# Antibody replacements against a pyridoxamine 5'-phosphate oxidase family protein

Target, from Dehalogenimonas etheniformans: MVLRTSKGVAAVRNIIINQLFAVLTTTNANQPHCNLIAFVITDNLKTIVFATIRNTQKYINLVQNPLVSLLIDNRTNQPSDISNASAVTVFGLASEVSDEKARYADQLIQRYPRLAEFIKQADTAIVTISISHYLLSDFHNTKRIKVK

Starting Fv, numbered sequentially along each chain: VH: EVKLHQSGAELVNPGASVKISCKAPGYTSSQYWIEWVKQRPGHGLEWIGEILLAPGITNYNEKFKDKATFTADTSSNTAYMQLSSLTSDDSAVYYCAKGTFRYWGQGTTVTVSS VL: DIELTQSPSSMYASLGERVTITCKASQDISKFLNWFQQKPGKSPKTLIYHNDNLADGVPSRFSGSGSGQDYSLIISSLEFEDMGIYYCLQSRDYPYTFGGGTKLELK

The predicted pose of the binder on its target:
């Protein structure tokens, strides 16, 4: 009997939940654009939520091309990261929330209370990323993780 | 309505330490802050500090930084506050609160005997 | 530290009366102001969070408003169960601070 473990899923969860910020990657035509976002993730690991003002390059990009990725890692900026650090790359489709905006906004505010005024502004969009899969990597290995 | 569950009342000697737990029931993520609050009889409320359960980031009121220590166990969704070097001034009811004071625990009475 | 001054410190009011409790901050707190009710022997109960958001299960007779340094809790029509002590709290800057409380008693 082979017990299938969710070590990959647990590792992905642990990295994501223990980081406050992610690097969001969007594209403008063929040009990648990176920026930091504050975010929350759903318990089932299928959805990431963040907020952005609509008059920003990341919002313009994700409306034109909803394919996005995120990088989330546990590096400490120490040489030991070469042996000990891991990164999660998230792939998914971004879309602005029209229904349940208040519920998603509340989840963000619970983790980032200082952003409450920003999140509540009329020109602030709440965006979900519907996650297709993860890559879990360190300097030696990369694993593809899909959550069912 | 989410209620936080705190550990029971403590009767302790001066100089001892006590550790109070605060557990959110049901299915909750670790993506929230737990606030700790002190209330002495006849006094108002004092904010002790807070912890973000994951990744365990803490912010302390300077008045309590040498008195209180916060920890968390994300697997059990439980926050802890340890109070050290107890004196009679530490006799109080201690509350935890979740979601920027949206939900409160029932309180834990700490009594430091003389 | 940001000081919160609640007014009045205590008051008597009649059933059905409109009650206003104020909380004045020593500096701009940008609507990071919360209101709680505490009855004798009980834990605080959140009424209003972030200035004007009604907490789950709180009757619609409670409301909050304000901006800058000046904030108010309003009970549109006082009921017997509303007796207790009311506290404000600012969550704008560390350390978070509470007002001194307002004791509300039946006339």
């Amino acid at each position: 009997m082979v017990l299938r473990t969710s070590k990959g899923v647990a590792a992905v969860r642990n990295i994501i939940i223990n980081q406050l910020f992610a690097v969001l990657t969007t594209t403008n035509a063929n040009q990648p654009h990176c920026n930091l976002i504050a975010f929350v993730i759903t318990d089932n690991l299928k959805t990431i939520v963040f907020a952005t003002i609509r008059n920003t390059q990341k919002y313009i990009n994700l409306v034109q091309n909803p394919l996005v990725s995120l990088l989330i890692d546990n590096r400490t900026n120490q040489p030991s990261d070469i042996s000990n650090a891991s990164a999660v790359t998230v792939f998914g489709l971004a879309s602005e929330v029209s229904d349940e905006k208040a519920r998603y906004a509340d989840q963000l505010i619970q983790r980032y209370p200082r952003l409450a005024e920003f999140i509540k502004q009329a020109d602030t969009a709440i965006v979900t990323i519907s996650i297709s899969h993860y890559l879990l990597s360190d300097f030696h290995n990369t694993k593809r993780i899909k959550v069912k | 309505e989410v209620k936080l569950h705190q550990s029971g009342a403590e009767l302790v000697n001066p100089g001892a330490s006590v550790k109070i737990s605060c557990k959110a029931p049901g299915y909750t993520s670790s993506q929230y802050w737990i606030e700790w609050v002190k209330q002495r009889p006849g006094h108002g409320l004092e904010w002790i500090g807070e912890i973000l359960l994951a990744p365990g980031i803490t912010n302390y009121n300077e008045k309590f930084k040498d008195k209180a220590t916060f920890t968390a166990d994300t697997s059990s969704n439980t926050a802890y506050m340890q109070l050290s070097s107890l004196t009679s001034d530490d006799s109080a009811v201690y509350y935890c609160a979740k979601g920027t004071f949206r939900y409160w625990g029932q309180g834990t009475t700490v009594t430091v005997s003389s | 530290d940001i000081e919160l001054t609640q007014s009045p410190s205590s008051m008597y009011a009649s059933l059905g009366e409109r009650v206003t409790i104020t909380c004045k901050a020593s500096q701009d707190i940008s609507k990071f102001l919360n209101w709680f009710q505490q009855k004798p022997g009980k834990s605080p109960k959140t009424l209003i969070y972030h200035n004007d958001n009604l907490a789950d299960g709180v009757p619609s007779r409670f409301s909050g408003s304000g901006s800058g340094q000046d904030y108010s809790l309003i009970i549109s029509s006082l009921e017997f169960e509303d007796m207790g002590i009311y506290y404000c709290l600012q969550s704008r800057d560390y350390p978070y601070t509470f007002g001194g409380g307002t004791k509300l008693e039946l006339k």

All structures and binding effects here are computed, not measured.

## Trial 1: heavy T to V at position 100, light N to D at position 53

The sequence containing both replacements is predicted to bind more tightly than the start and becomes the reference. In CDR-H3, threonine only grazes target I109 and P113, while nonpolar valine settles against P113. In CDR-L2, aspartate turns a faint contact with target K120 into a salt bridge. Either could explain the gain.

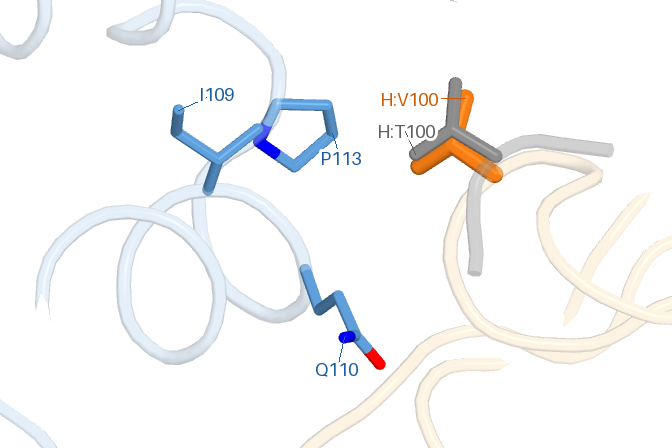
Heavy T to V at position 100 near target I109, Q110 and P113, with the old side chain gray, the new orange and target residues blue. Dashes in these pictures mark polar contacts in a single prediction; a bond that most other predictions lack is treated as absent in the text.

## Trial 2: heavy R to Y at position 102, light D to Y at position 93

In this variant, predicted recognition is far poorer. Heavy R102 (CDR-H3) pairs with target D106, and light D93 (CDR-L3) skims target R114. The double tyrosine yields no reliable model of the complex, so blaming the lost charges is only an inference.

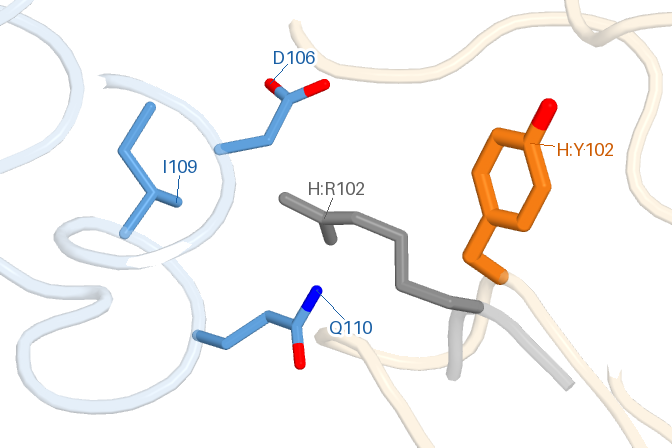
Heavy R to Y at position 102, with target D106, I109 and Q110.

## Trial 3: heavy W to P at position 33, light F to Y at position 32

This variant is expected to bind more strongly, and it becomes the reference. In CDR-H1, proline gives up tryptophan's contact with target P113 and hydrogen bond to the R111 backbone. Nearby heavy Y27, however, gains backbone hydrogen bonds to target R13 and D43, suggesting that the loop reseats. In CDR-L1, tyrosine keeps a ring against target A116 and adds a hydrogen bond to the R114 backbone. The two effects cannot be separated.

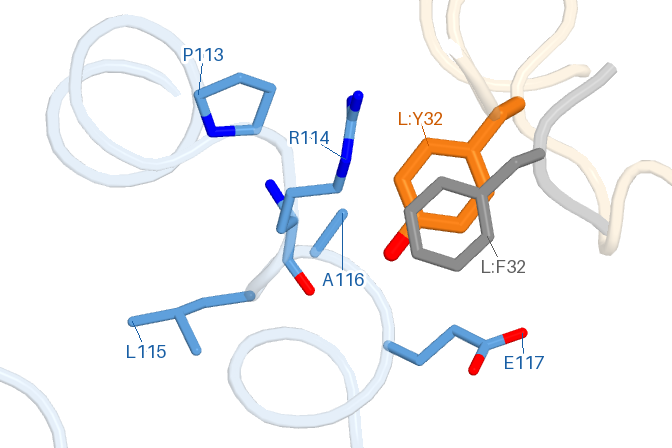
Light F to Y at position 32, with target P113 through E117.

## Trial 4: heavy Y to H at position 32

The sequence containing histidine is predicted to bind far more loosely. Like tyrosine, it lies against target Q110 and R111, and it adds hydrogen bonds to Q107 and Q110. Yet heavy Y27 loses its R13 bond and L45 contact. The smaller ring may support CDR-H1 less well.

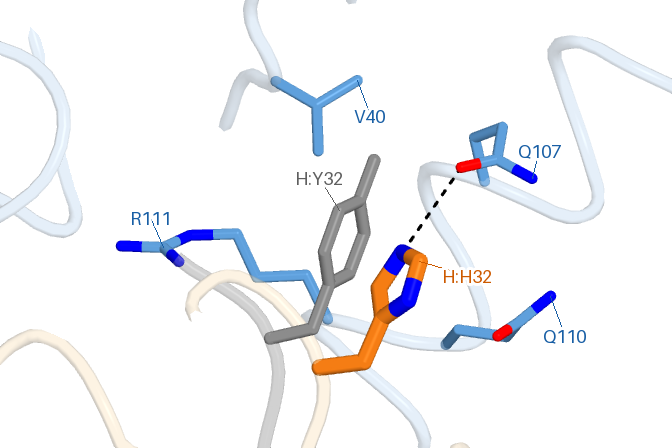
Heavy Y to H at position 32, with target V40, Q107, Q110 and R111.

## Trial 5: heavy S to R at position 30, heavy P to N at position 55

Here, modelled recognition is much poorer. Serine in CDR-H1 only brushes target R13 and I17, whereas arginine rests on I17 and hydrogen-bonds to N14. Position 55 (CDR-H2) stays marginal to target N18. Heavy Y27 loses its backbone bonds to R13 and D43, which may outweigh the new contacts.

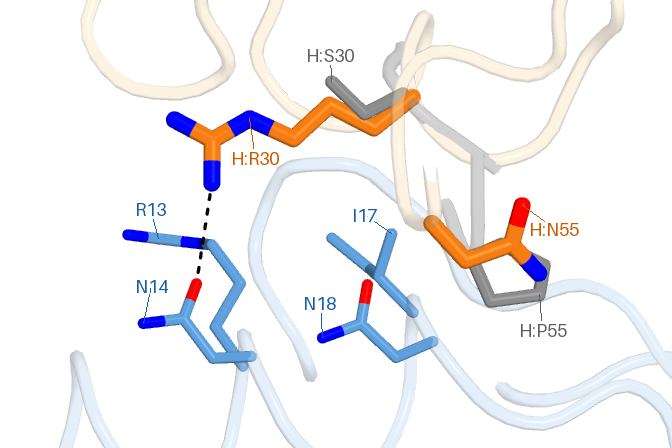
Heavy S to R at position 30 and P to N at position 55, with target R13, N14, I17 and N18.

## Trial 6: heavy P to Y at position 33, heavy R to N at position 102

The variant is expected to bind far more weakly than the reference. Tyrosine reaches target P113, which proline does not, but short, neutral asparagine loses arginine's hold on D106 and Q110. The antibody shifts, and heavy Y27 lets go of R13. Either replacement could be responsible.

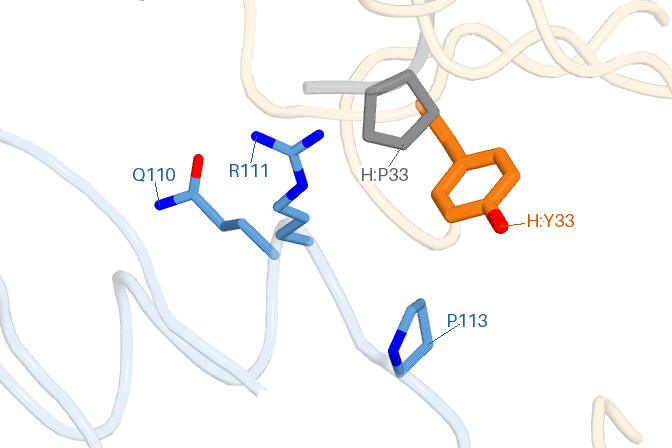
Heavy P to Y at position 33, with target Q110, R111 and P113.

## Trial 7: heavy T to S at position 28, light R to K at position 92

The sequence containing this pair is predicted to bind more loosely. Threonine in CDR-H1 fits against target I17, I41 and D43, hydrogen-bonding to the last two. Serine, lacking the methyl group, keeps only a backbone bond to D43. In CDR-L3, lysine loses arginine's backbone bond to target R114.

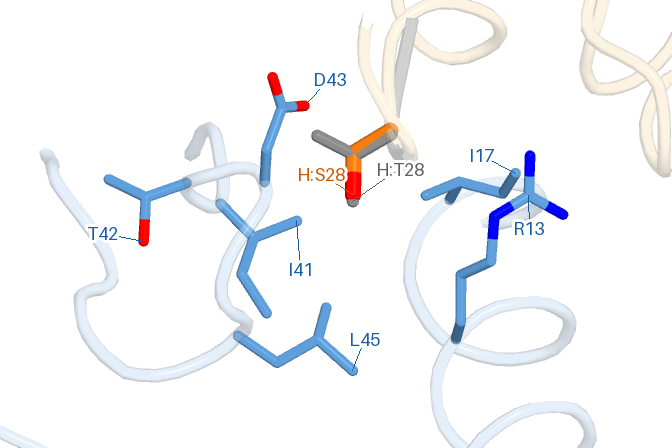
Heavy T to S at position 28, with target I17, I41 and D43.

## Trial 8: light R to L at position 92

In the leucine variant, predicted recognition is about intact, and the reference keeps arginine. Leucine removes a positive charge near target R114 and preserves the backbone hydrogen bond to it. The main chain seems to matter more here than the charge.

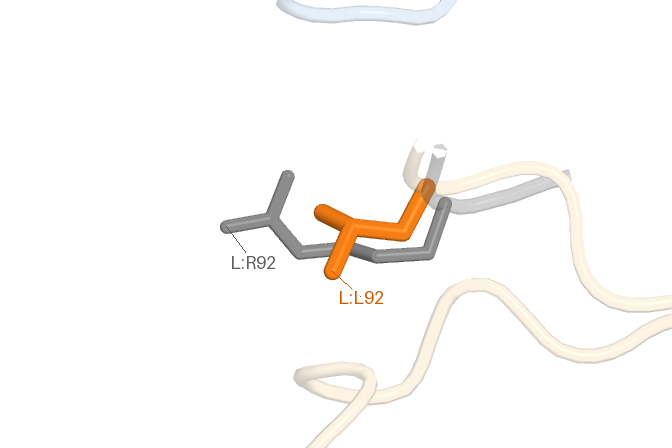
Light R to L at position 92, with no target residue close enough to draw.

## Trial 9: heavy P to L at position 33, light D to Y at position 93

This variant is predicted to show much weaker binding. Light position 93 stays at the fringe of target R114. Leucine gains contact with target P113, but the antibody moves and heavy Y27 again loses its backbone bonds. That echoes trial 6, although light Y93 also appears in the poor result of trial 2.

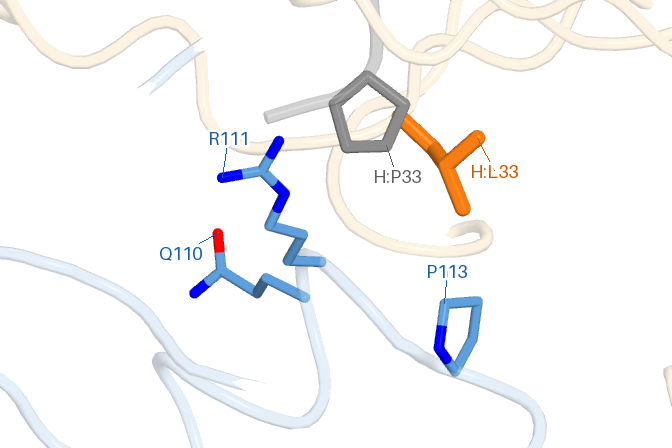
Heavy P to L at position 33, with target Q110, R111 and P113.

## Trial 10: heavy Y to L at position 27

The sequence containing leucine is predicted to bind far more loosely. The backbone bonds to target R13 and D43 survive, as does side-chain contact with R13 and L45, but close contact with V9 and D43 goes. This site apparently needs tyrosine's broad ring as well as its backbone.

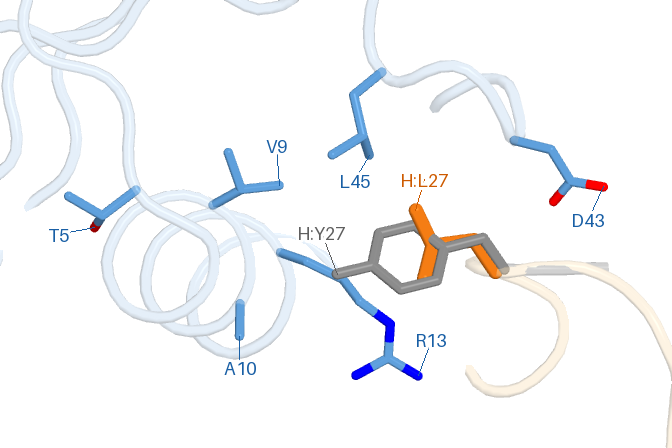
Heavy Y to L at position 27, with target V9, R13, D43 and L45.

## Trial 11: heavy T to K at position 28, light Y to D at position 94

With these replacements, computed recognition is far poorer. In CDR-L3, aspartate turns a slight contact with target R114 into a salt bridge. Lysine stays beside target D43 without forming one, and abandons I17 and I41. Together with trial 7, this suggests that threonine's compact, branched shape matters.

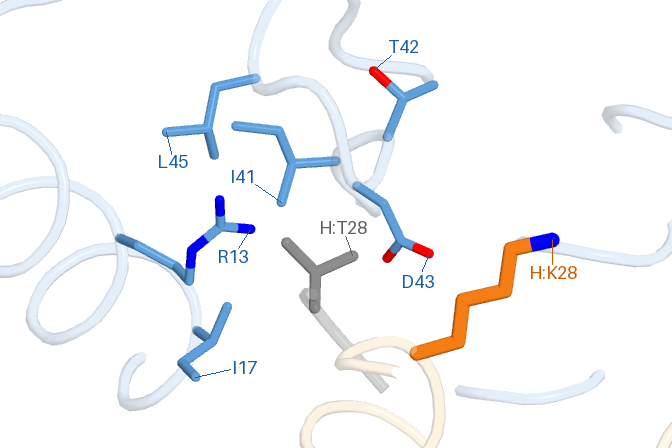
Heavy T to K at position 28, with target I17, I41 and D43.

## Trial 12: heavy P to V at position 33, light Y to F at position 96

The variant is expected to bind much more weakly. Valine meets target P113 and bonds backbone to backbone with Q110, while phenylalanine (CDR-L3) loses tyrosine's faint P113 contact. Once more, the antibody shifts and heavy Y27 loses its backbone bonds. Proline's restricted backbone may favor the arrangement that seats Y27.

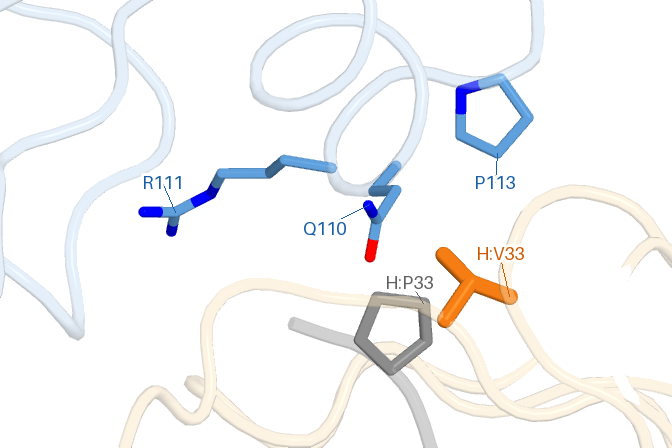
Heavy P to V at position 33, with target Q110, R111 and P113.

## Trial 13: heavy L to M at position 53

The sequence containing methionine is predicted to bind more tightly and becomes the reference. Neither side chain at this CDR-H2 position makes lasting contact with the target, so the contacts do not explain the gain.

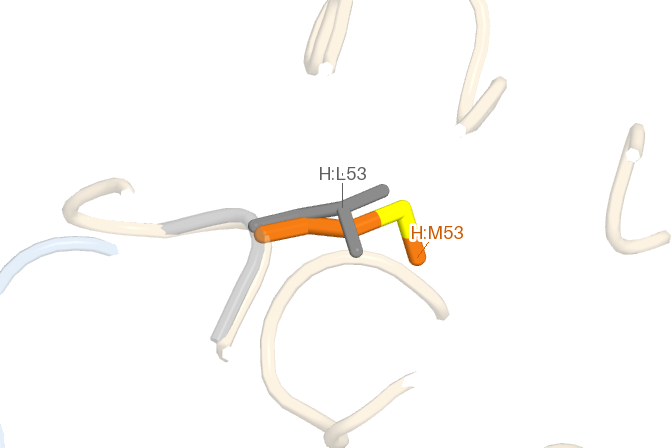
Heavy L to M at position 53, with no target residue close enough to draw.

## Trial 14: heavy G to Y at position 26, light Y to F at position 32

In this variant, predicted recognition is much poorer. Phenylalanine still covers target A116 and E117 but has no hydroxyl for the R114 backbone. In CDR-H1, glycine lies just within reach of target D43, whereas tyrosine finds no stable partner, and neighboring heavy Y27 loses its R13 bond. Both replacements may contribute.

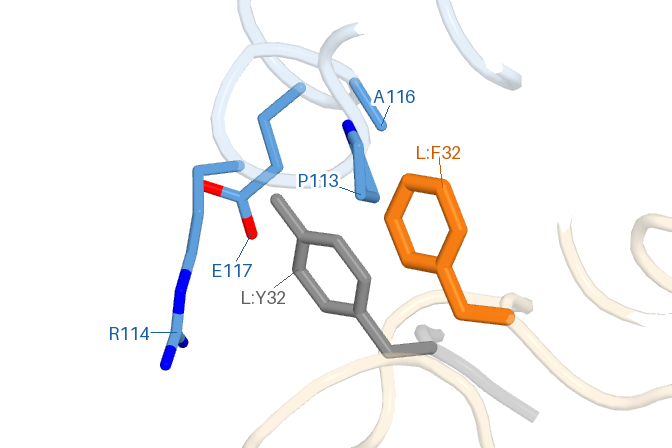
Light Y to F at position 32, with target P113, R114, A116 and E117.

## Trial 15: light D to E at position 53

The glutamate variant is expected to bind on par with the reference, which keeps aspartate. Both form a salt bridge with target K120, whose flexible side chain can probably accommodate either length.

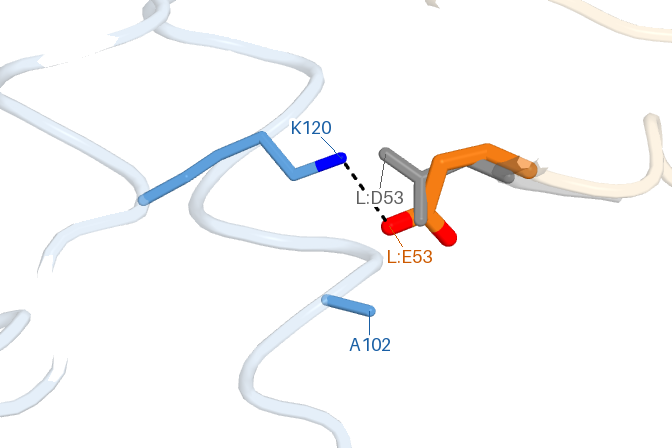
Light D to E at position 53, with target A102 and K120.

## Trial 16: heavy Y to F at position 103, light Y to W at position 94

The sequence containing these replacements is predicted to bind about as tightly, and the reference stays. Before and after, heavy position 103 (CDR-H3) only grazes target Q110, and light position 94 only grazes R114. Such peripheral sites seem to tolerate a different ring.

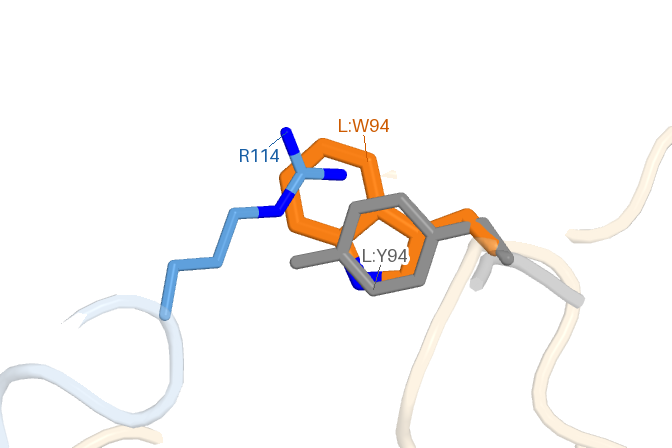
Light Y to W at position 94, with target R114.

## Trial 17: heavy Y to M at position 32, light Y to W at position 96

Here, modelled recognition is far poorer. Tryptophan makes fuller contact with target P113. Methionine keeps tyrosine's contacts with target Q110 and R111 but loses V40, and heavy Y27 comes off T5 and R13. The resemblance to trial 4 points toward heavy position 32, without clearing the tryptophan.

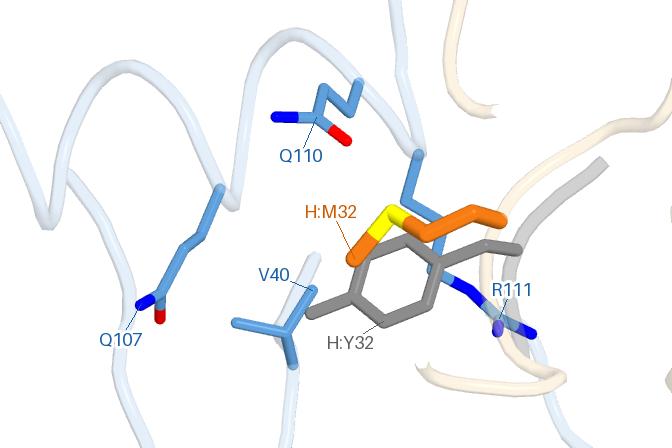
Heavy Y to M at position 32, with target V40, Q107, Q110 and R111.

## The final design and what the target wants

The best design comes from trial 13 and carries heavy P33, M53 and V100 with light Y32 and D53. Its interface is modelled with confidence, and it is predicted to bind far better than the start.

Final sequence: VH: EVKLHQSGAELVNPGASVKISCKAPGYTSSQYPIEWVKQRPGHGLEWIGEILMAPGITNYNEKFKDKATFTADTSSNTAYMQLSSLTSDDSAVYYCAKGVFRYWGQGTTVTVSS VL: DIELTQSPSSMYASLGERVTITCKASQDISKYLNWFQQKPGKSPKTLIYHNDDLADGVPSRFSGSGSGQDYSLIISSLEFEDMGIYYCLQSRDYPYTFGGGTKLELK

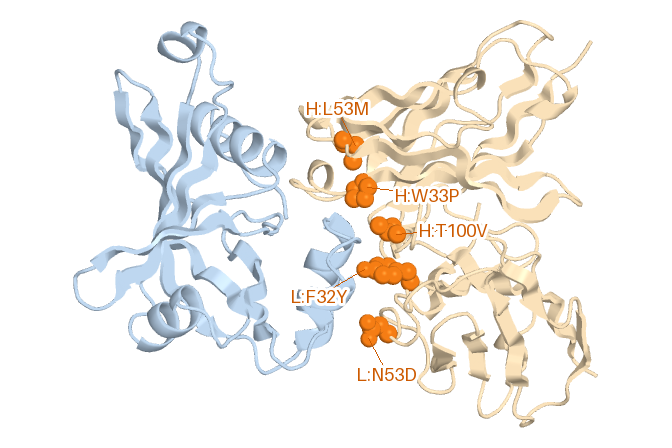
The final complex, with the target pale blue, the binder pale orange and side chains that differ from the start as orange spheres.

Above all, the predictions favor a well-seated CDR-H1. That means a broad aromatic at heavy 27 against target R13, D43 and L45, threonine at 28 against I17, I41 and D43, and tyrosine at 32 against V40, Q110 and R111. Heavy Q31 bonds to the target I41 backbone, and proline at 33 appears to help indirectly. Heavy M53 is also favored, for reasons unknown.

Elsewhere, the favored design sets nonpolar heavy V100 against target P113 and the light Y32 hydroxyl against the R114 backbone. Its charges complement the target's: heavy R102 meets D106, light D56 meets R103, and light D52 and D53 meet K120, with either acid serving at 53. Several of these preferences rest on paired replacements, and light D52, light D56 and heavy Q31 are never varied.

The predictions argue against shrinking heavy Y27 or Y32, replacing heavy T28, P33 or R102, and gaining a local contact at the cost of heavy Y27's hold on target R13.